Designing a minibinder for a PPPDE domain-containing protein

The target is a PPPDE domain-containing protein from the fungal family Herpotrichiellaceae; the sequence may represent a single domain.

Target sequence: MAMMTVYEVQYTRLPAFHAAIYIQRDEAGGLLYHAVGSGVAGFQYEACATKRPQKTRSFYRMWPKGRVAVQDLPRVDLICQEVPVPRVQMVSGVHIQRDCRHWVYEALKDLRAAGVLQEISQKQ

Starting binder, 63 residues: MDIENMTAEELLELLRIFESSDRFDEDDKEMIRSLREAVRNAGGNISEELIDYIKLIWSYFIQ

In silico complex, binder last:
């Protein structure tokens, strides 16, 4: 069964930090899944093809978060589409503005809960 | 670190440490201050949503 590594990728973008989910498909790059925008302009979900994040000038760092079977790849986009984009929330009387980092956290949780995102094998 | 089992006082102290850290810029620190206020307001009724957000911040603190 062919598996692809799933990463969280971070970019240093002024004035805002940006985070995304990246799945490497081949030597040239892969697929990026993220909430694009800002608290002021609003956020919008986007899935797109991308070159390797390391080749982007603003690339900061990335970490493996798990693996996904090739046949489950369409499910990644479907699940991510249902993750609410970041918004202002009232929590215990305080307005808290969530951002793309929180979106990635929630998306990864949903992917794990669906059985699409699998832990990296302990046997390796 | 077992954040979901922390008391409000423990969470406030953790967030104070985050606020003082060089790992966070001023925008992040403003958000951390908002989280501290939310914990104070919640008292003993701290929601899973608030806990999840504190866990997110902690994940960046320990990197």
């Amino acid at each position: 069964m062919a598996m692809m590594t799933v990463y969280e990728v971070q970019y240093t973008r002024l004035p805002a930090f940006h985070a995304a989910i990246y799945i490497q498909r081949d030597e040239a790059g892969g697929l990026l899944y993220h909430a694009v925008g800002s608290g002021v302009a609003g956020f919008q979900y986007e899935a797109c093809a991308t070159k390797r994040p390391q080749k982007t000038r603003s690339f900061y760092r990335m970490w493996p978060k798990g693996r996904v079977a090739v046949q489950d790849l369409p499910r990644v986009d479907l699940i991510c589409q249902e993750v609410p984009v970041p918004r202002v929330q009232m929590v215990s009387g305080v307005h808290i503005q969530r951002d793309c980092r929180h979106w990635v956290y929630e998306a990864l949780k949903d992917l794990r809960a669906a059985g699409v995102l699998q832990e990296i094998s302990q046997k390796q | 670190m077992d954040i979901e089992n922390m008391t409000a006082e423990e969470l406030l102290e953790l967030l104070r440490i985050f606020e003082s850290s060089d790992r966070f810029d001023e925008d992040d620190k403003e958000m951390i201050r908002s989280l501290r206020e939310a914990v104070r307001n919640a008292g003993g009724n701290i929601s899973e949503e608030l806990i999840d957000y504190i866990k997110l911040i902690w994940s960046y603190f320990i990197q």

The target's site includes a helical face (Arg101, His102, Tyr105, Lys109), a stretch of strand and loop from Gln89 to Arg98, and the strand residues Glu8, Gln10 and Trp63. Every structure and effect on binding here comes from computation, not experiment. Each variant is made from, and compared with, the incumbent, the best binder so far. The first incumbent is the starting design, which cannot be placed reliably on the target.

1. Problem: Tag the prediction for isoleucine 57 to tyrosine as better, worse or a tie. Solution: Better. The binder now takes up a defined position, with Tyr57, on its third helix, grazing target Arg101 and His102. The larger ring may help seat the helix, though such light contact is only a partial explanation. The edit is kept.

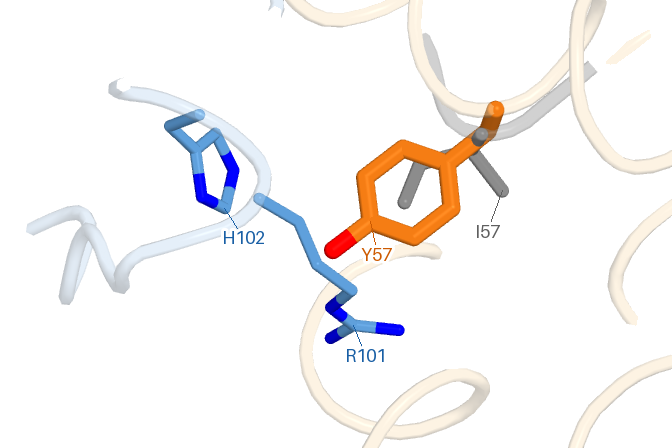
Isoleucine 57 (gray, old) to tyrosine (orange, new), with target Arg101 and His102 in blue. In every panel, a dashed line is a polar contact in that particular model; some don't hold up in repeat predictions, and the text doesn't count them.

2. Problem: Would glutamate 49 to asparagine, plus leucine 56 to arginine, be preferred over the incumbent? Solution: No, the incumbent is predicted to bind far better. On its third helix, Glu49 hydrogen-bonds to target Gln89 and rests against Val91, while Leu56 lies against target Arg101, His102 and Tyr105. The variant has no reliable placement. Arginine beside target Arg101 may be repelled, but neither edit is tested alone.

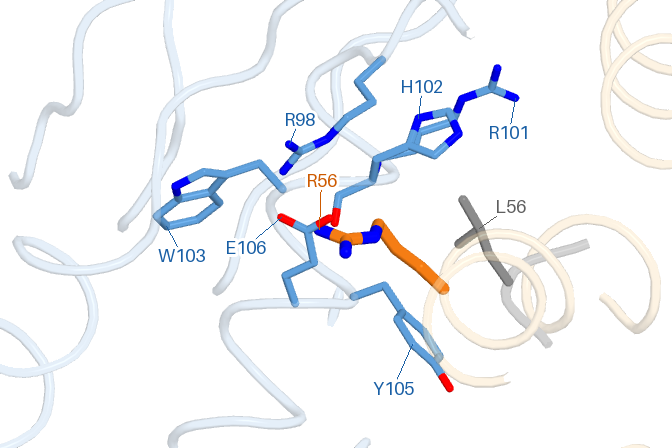
Leucine 56 to arginine, overlaid on the incumbent's pose, with target Arg101, His102 and Tyr105.

3. Problem: Good or bad for predicted binding: glutamate 37 to lysine with glutamate 49 to glutamine? Solution: Neither, so the incumbent stays. Lys37, on the binder's second helix, leans on target Val94 as glutamate does. Binder Gln49 only brushes target Gln89 and Val91, but binder Tyr53 picks up a hydrogen bond to Gln89, perhaps compensating for the one lost.

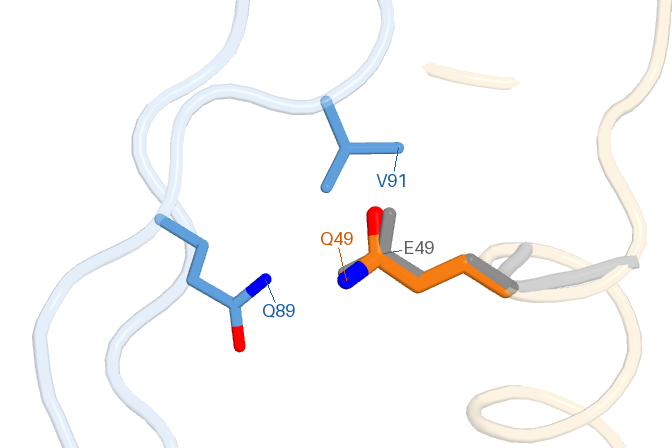
Glutamate 49 to glutamine, with target Gln89 and Val91.

4. Problem: Is glutamate 37 to tyrosine, with asparagine 41 to histidine, predicted to strengthen or weaken binding? Solution: To weaken it greatly. On the incumbent's second helix, Glu37 meets target Val94, and Asn41 hydrogen-bonds to the backbone of target Ser92. No dependable complex emerges for the variant. Two rings may be too bulky near this target loop, though their effects cannot be separated.

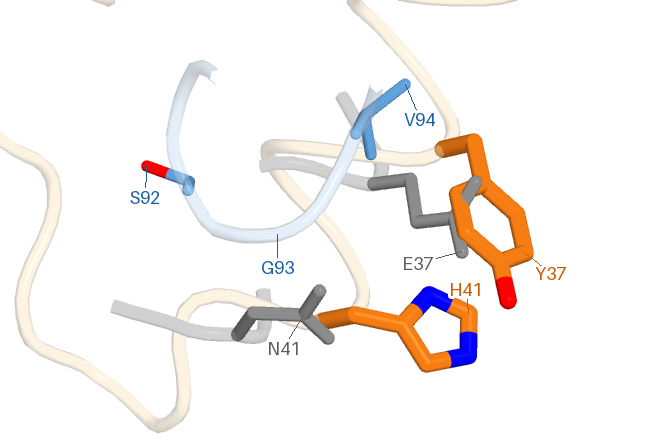
Glutamate 37 to tyrosine and asparagine 41 to histidine, with target Ser92, Gly93 and Val94.

5. Problem: Better, worse or a tie: how is methionine 31 to glutamine expected to fare? Solution: Worse. Met31, on the binder's second helix, nestles against target Ile96 and Gln97, whereas glutamine hardly reaches them. A polar amide probably covers the hydrophobic Ile96 less well than methionine does.

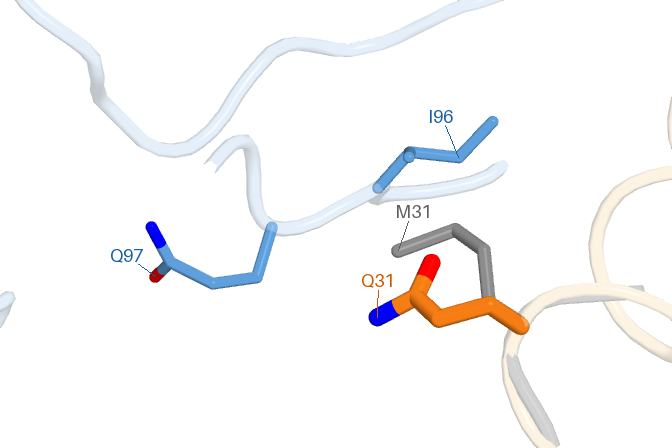
Methionine 31 to glutamine, with target Ile96 and Gln97.

6. Problem: Would alanine 42 to threonine be preferred for engaging the target? Solution: No, the incumbent is predicted to bind better. Either side chain, on the binder's second helix, only skims target Ser92, so contacts do not explain the loss. Threonine's branched shape may suit the helix less well.

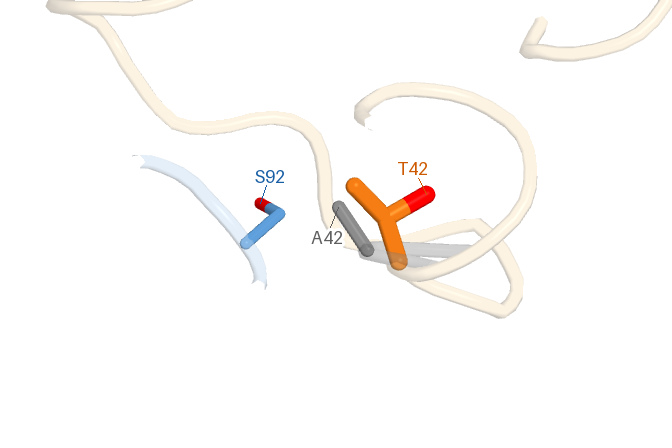
Alanine 42 to threonine, with target Ser92.

7. Problem: Is tyrosine 60 to phenylalanine good or bad for modelled binding? Solution: Bad. Tyr60, on the binder's third helix, hydrogen-bonds to target Glu8 and Gln10 and lays its ring against Trp63 and Arg101. With phenylalanine, the binder's position becomes uncertain. Only the hydroxyl is removed, which suggests that its hydrogen bonds help anchor the complex.

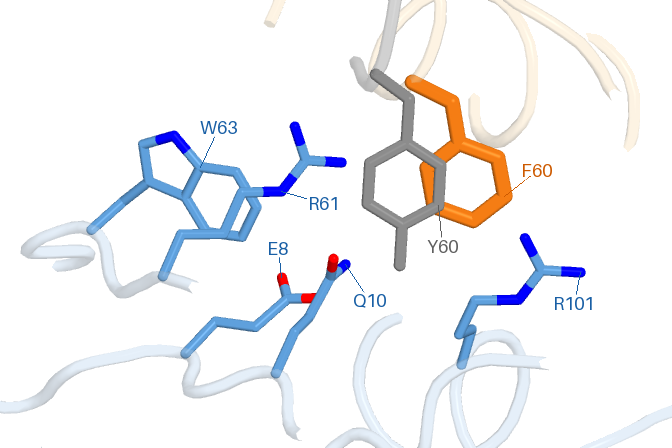
Tyrosine 60 to phenylalanine, with target Glu8, Gln10, Trp63 and Arg101.

8. Problem: Is alanine 42 to leucine predicted to strengthen or weaken binding? Solution: To weaken it sharply. Binder Ala42 has just a glancing contact with target Ser92, yet leucine leaves no trustworthy bound arrangement. Since threonine also loses and leucine generally suits helices, limited room is a plausible shared cause.

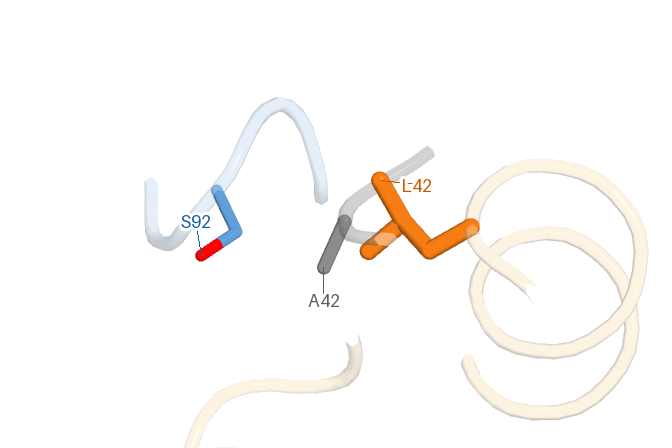
Alanine 42 to leucine, with target Ser92.

9. Problem: Tag the prediction for tyrosine 53 to aspartate: better, worse or a tie? Solution: Better, making this the incumbent. Tyr53, on the binder's third helix, sits against target Val91, Ile96, Arg98 and His102. Aspartate trades that packing for a salt bridge to Arg98, and binder Met31 loses its packing against target Gln97. The charge pair may outweigh these losses, or tyrosine may be an awkward fit.

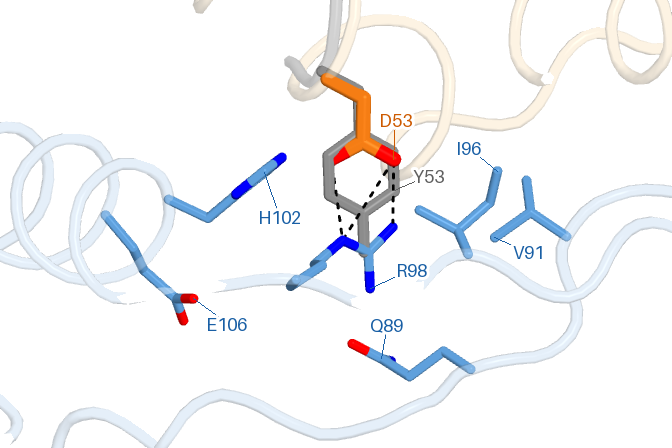
Tyrosine 53 to aspartate, with target Val91, Ile96, Arg98 and His102.

10. Problem: Would methionine 31 to tyrosine, plus tyrosine 60 to isoleucine, be preferred over the incumbent? Solution: No, predicted binding is far weaker. The edits replace the methionine covering target Ile96 and the tyrosine bonded to target Glu8 and Gln10, and the binder finds no clear position. Losing the hydroxyl could contribute, as in variant 7, but each edit's share is unknown.

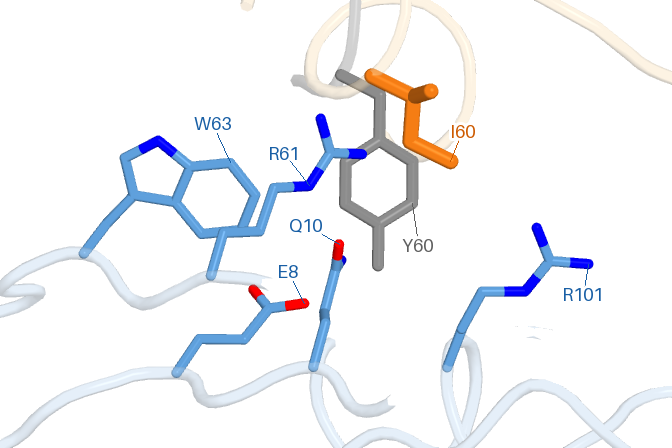
Tyrosine 60 to isoleucine, with target Glu8, Gln10, Trp63 and Arg101.

11. Problem: Good or bad for computed binding: alanine 38 to serine with tyrosine 60 to aspartate? Solution: Very bad. Ala38, on the incumbent's second helix, fits against target Val94, and serine makes that spot polar. Aspartate removes the ring beside target Trp63 and could repel Glu8. Either edit might explain why the variant cannot be placed with confidence.

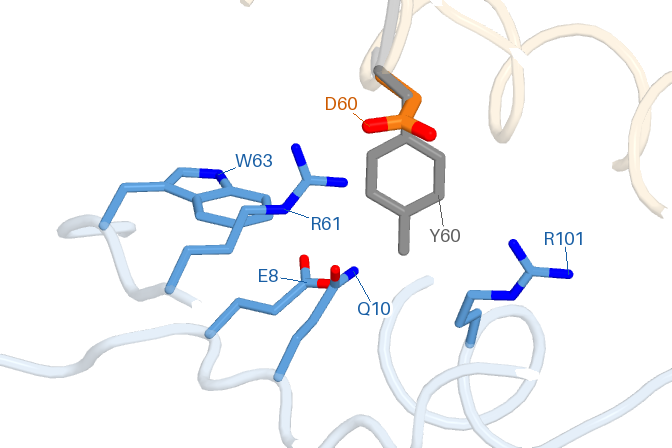
Tyrosine 60 to aspartate, overlaid on the incumbent's pose, with target Glu8, Gln10 and Trp63.

12. Problem: Are aspartate 52 to tryptophan and lysine 55 to tryptophan together predicted to strengthen or weaken binding? Solution: To weaken it greatly. Both original residues, on the binder's third helix, press against target Tyr105, and Asp52 forms a salt bridge with target Lys109. The variant lacks a settled position, possibly because the tryptophans remove that charge pair and crowd the target helix.

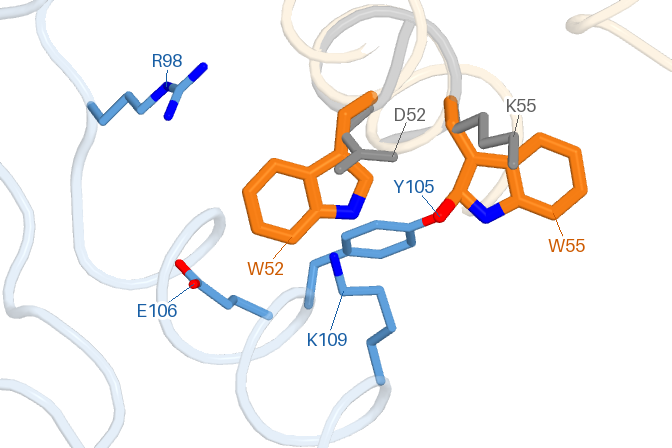
Aspartate 52 and lysine 55 to tryptophan, with target Tyr105 and Lys109.

13. Problem: Better, worse or a tie: what is predicted for asparagine 5 to lysine with serine 34 to lysine? Solution: Better, and both edits carry forward. On the binder's second helix, Ser34 only grazes target Val94 and Ile96, while Lys34 lies against Val94, probably using its long hydrocarbon stem. Binder position 5, in a loop, has no lasting target contact before or after. The contacts point to Lys34, but no variant isolates it.

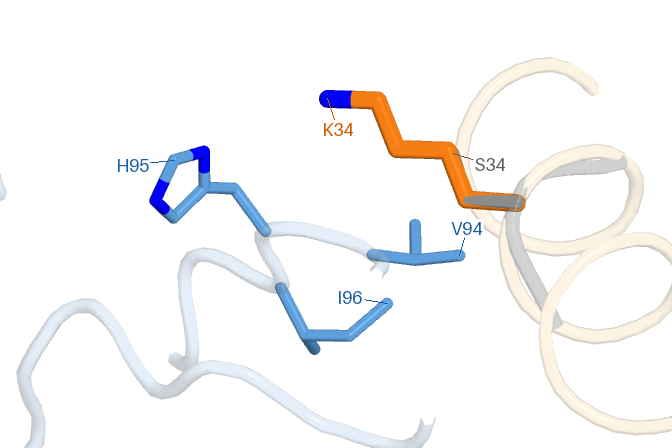
Serine 34 to lysine, with target Val94, His95 and Ile96.

14. Problem: Would phenylalanine 61 to proline be preferred for engaging the target? Solution: No, the incumbent is expected to bind far better. Binder Phe61 has no persistent target contact, so lost contacts cannot explain the variant's uncertain placement. Proline lacks a backbone amide hydrogen and may distort the third helix right beside binder Tyr60.

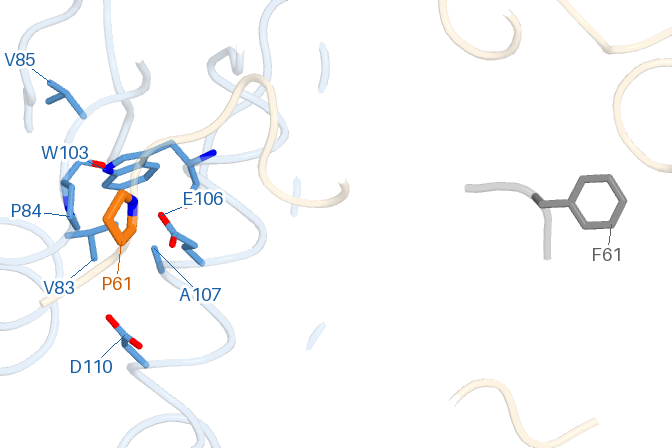
Phenylalanine 61 to proline, overlaid on the incumbent's pose, with target Val83, Pro84, Val85 and Trp103.

15. Problem: Good or bad for predicted binding: alanine 38 to isoleucine with leucine 50 to tyrosine? Solution: Very bad. In the incumbent, Ala38 meets target Val94, and Leu50, on the third helix, meets target Val91. The variant yields no convincing complex. Both replacements are larger, and either may overfill a snug contact.

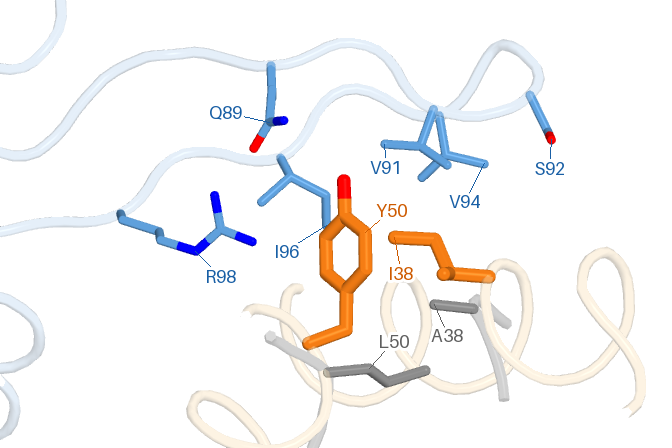
Alanine 38 to isoleucine and leucine 50 to tyrosine, with target Val91 and Val94.

16. Problem: Is aspartate 53 to leucine, with lysine 55 to alanine, predicted to strengthen or weaken binding? Solution: To strengthen it, and both edits are kept. Binder Leu53 gives up the salt bridge but nestles among target Val91, Ile96, Arg98 and His102. Binder Ala55 still meets target Tyr105, and binder Asp52 gains packing against target Lys109. Leucine may fit this partly hydrophobic patch more comfortably than tyrosine and cover it better than aspartate, though alanine could also contribute to the gain.

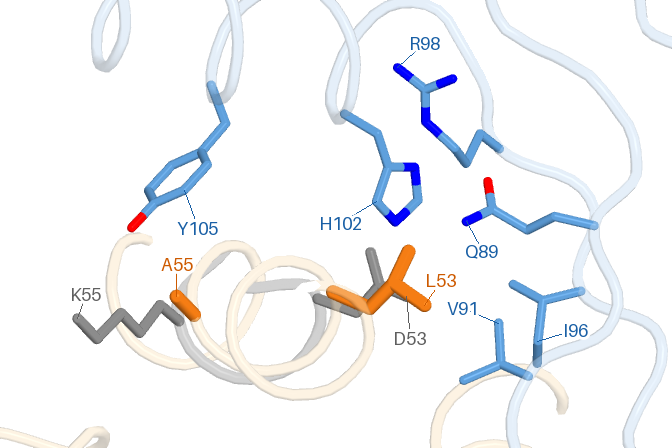
Aspartate 53 to leucine and lysine 55 to alanine, with target Val91, Ile96, Arg98, His102 and Tyr105.

Variant 16 is the best overall, with a confidently modelled interface and far better predicted binding than the start. It carries asparagine 5 to lysine, serine 34 to lysine, tyrosine 53 to leucine, lysine 55 to alanine and isoleucine 57 to tyrosine.

Final binder: MDIEKMTAEELLELLRIFESSDRFDEDDKEMIRKLREAVRNAGGNISEELIDLIALYWSYFIQ

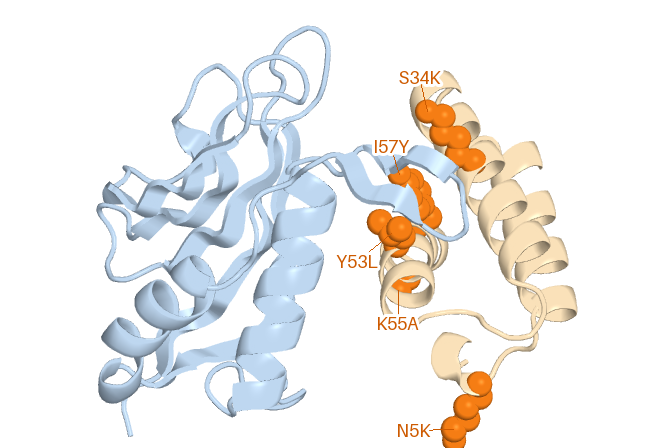
The final complex, with the target pale blue, the binder pale orange and side chains that differ from the start as orange spheres.

The predictions favor a binder that engages this target with two helices. On the binder's third helix, they favor tyrosine at 60, offering a hydroxyl to target Glu8 and Gln10 and a ring to Trp63, and tyrosine at 57 beside target His102. Leucines at 50, 53 and 56 cover the target surface formed by Val91, Ile96, Arg98, Arg101 and His102; aspartate is a workable alternative at 53. Binder Glu48 and Asp52 pair with target Lys109, while binder Glu49 hydrogen-bonds to target Gln89.

On the binder's second helix, the favored pattern is hydrophobic Met31 against target Ile96, long Lys34 and small Ala38 against target Val94, and Asn41 bonded to the backbone of target Ser92, with little Ala42 alongside. The predictions disfavor removing the binder's hydroxyl at 60, enlarging 42, or putting glutamine at 31 or proline at 61. Arginine at 56 and bulky replacements at 31, 37, 38, 41, 50, 52 and 55 also look risky, although that evidence comes only from paired edits.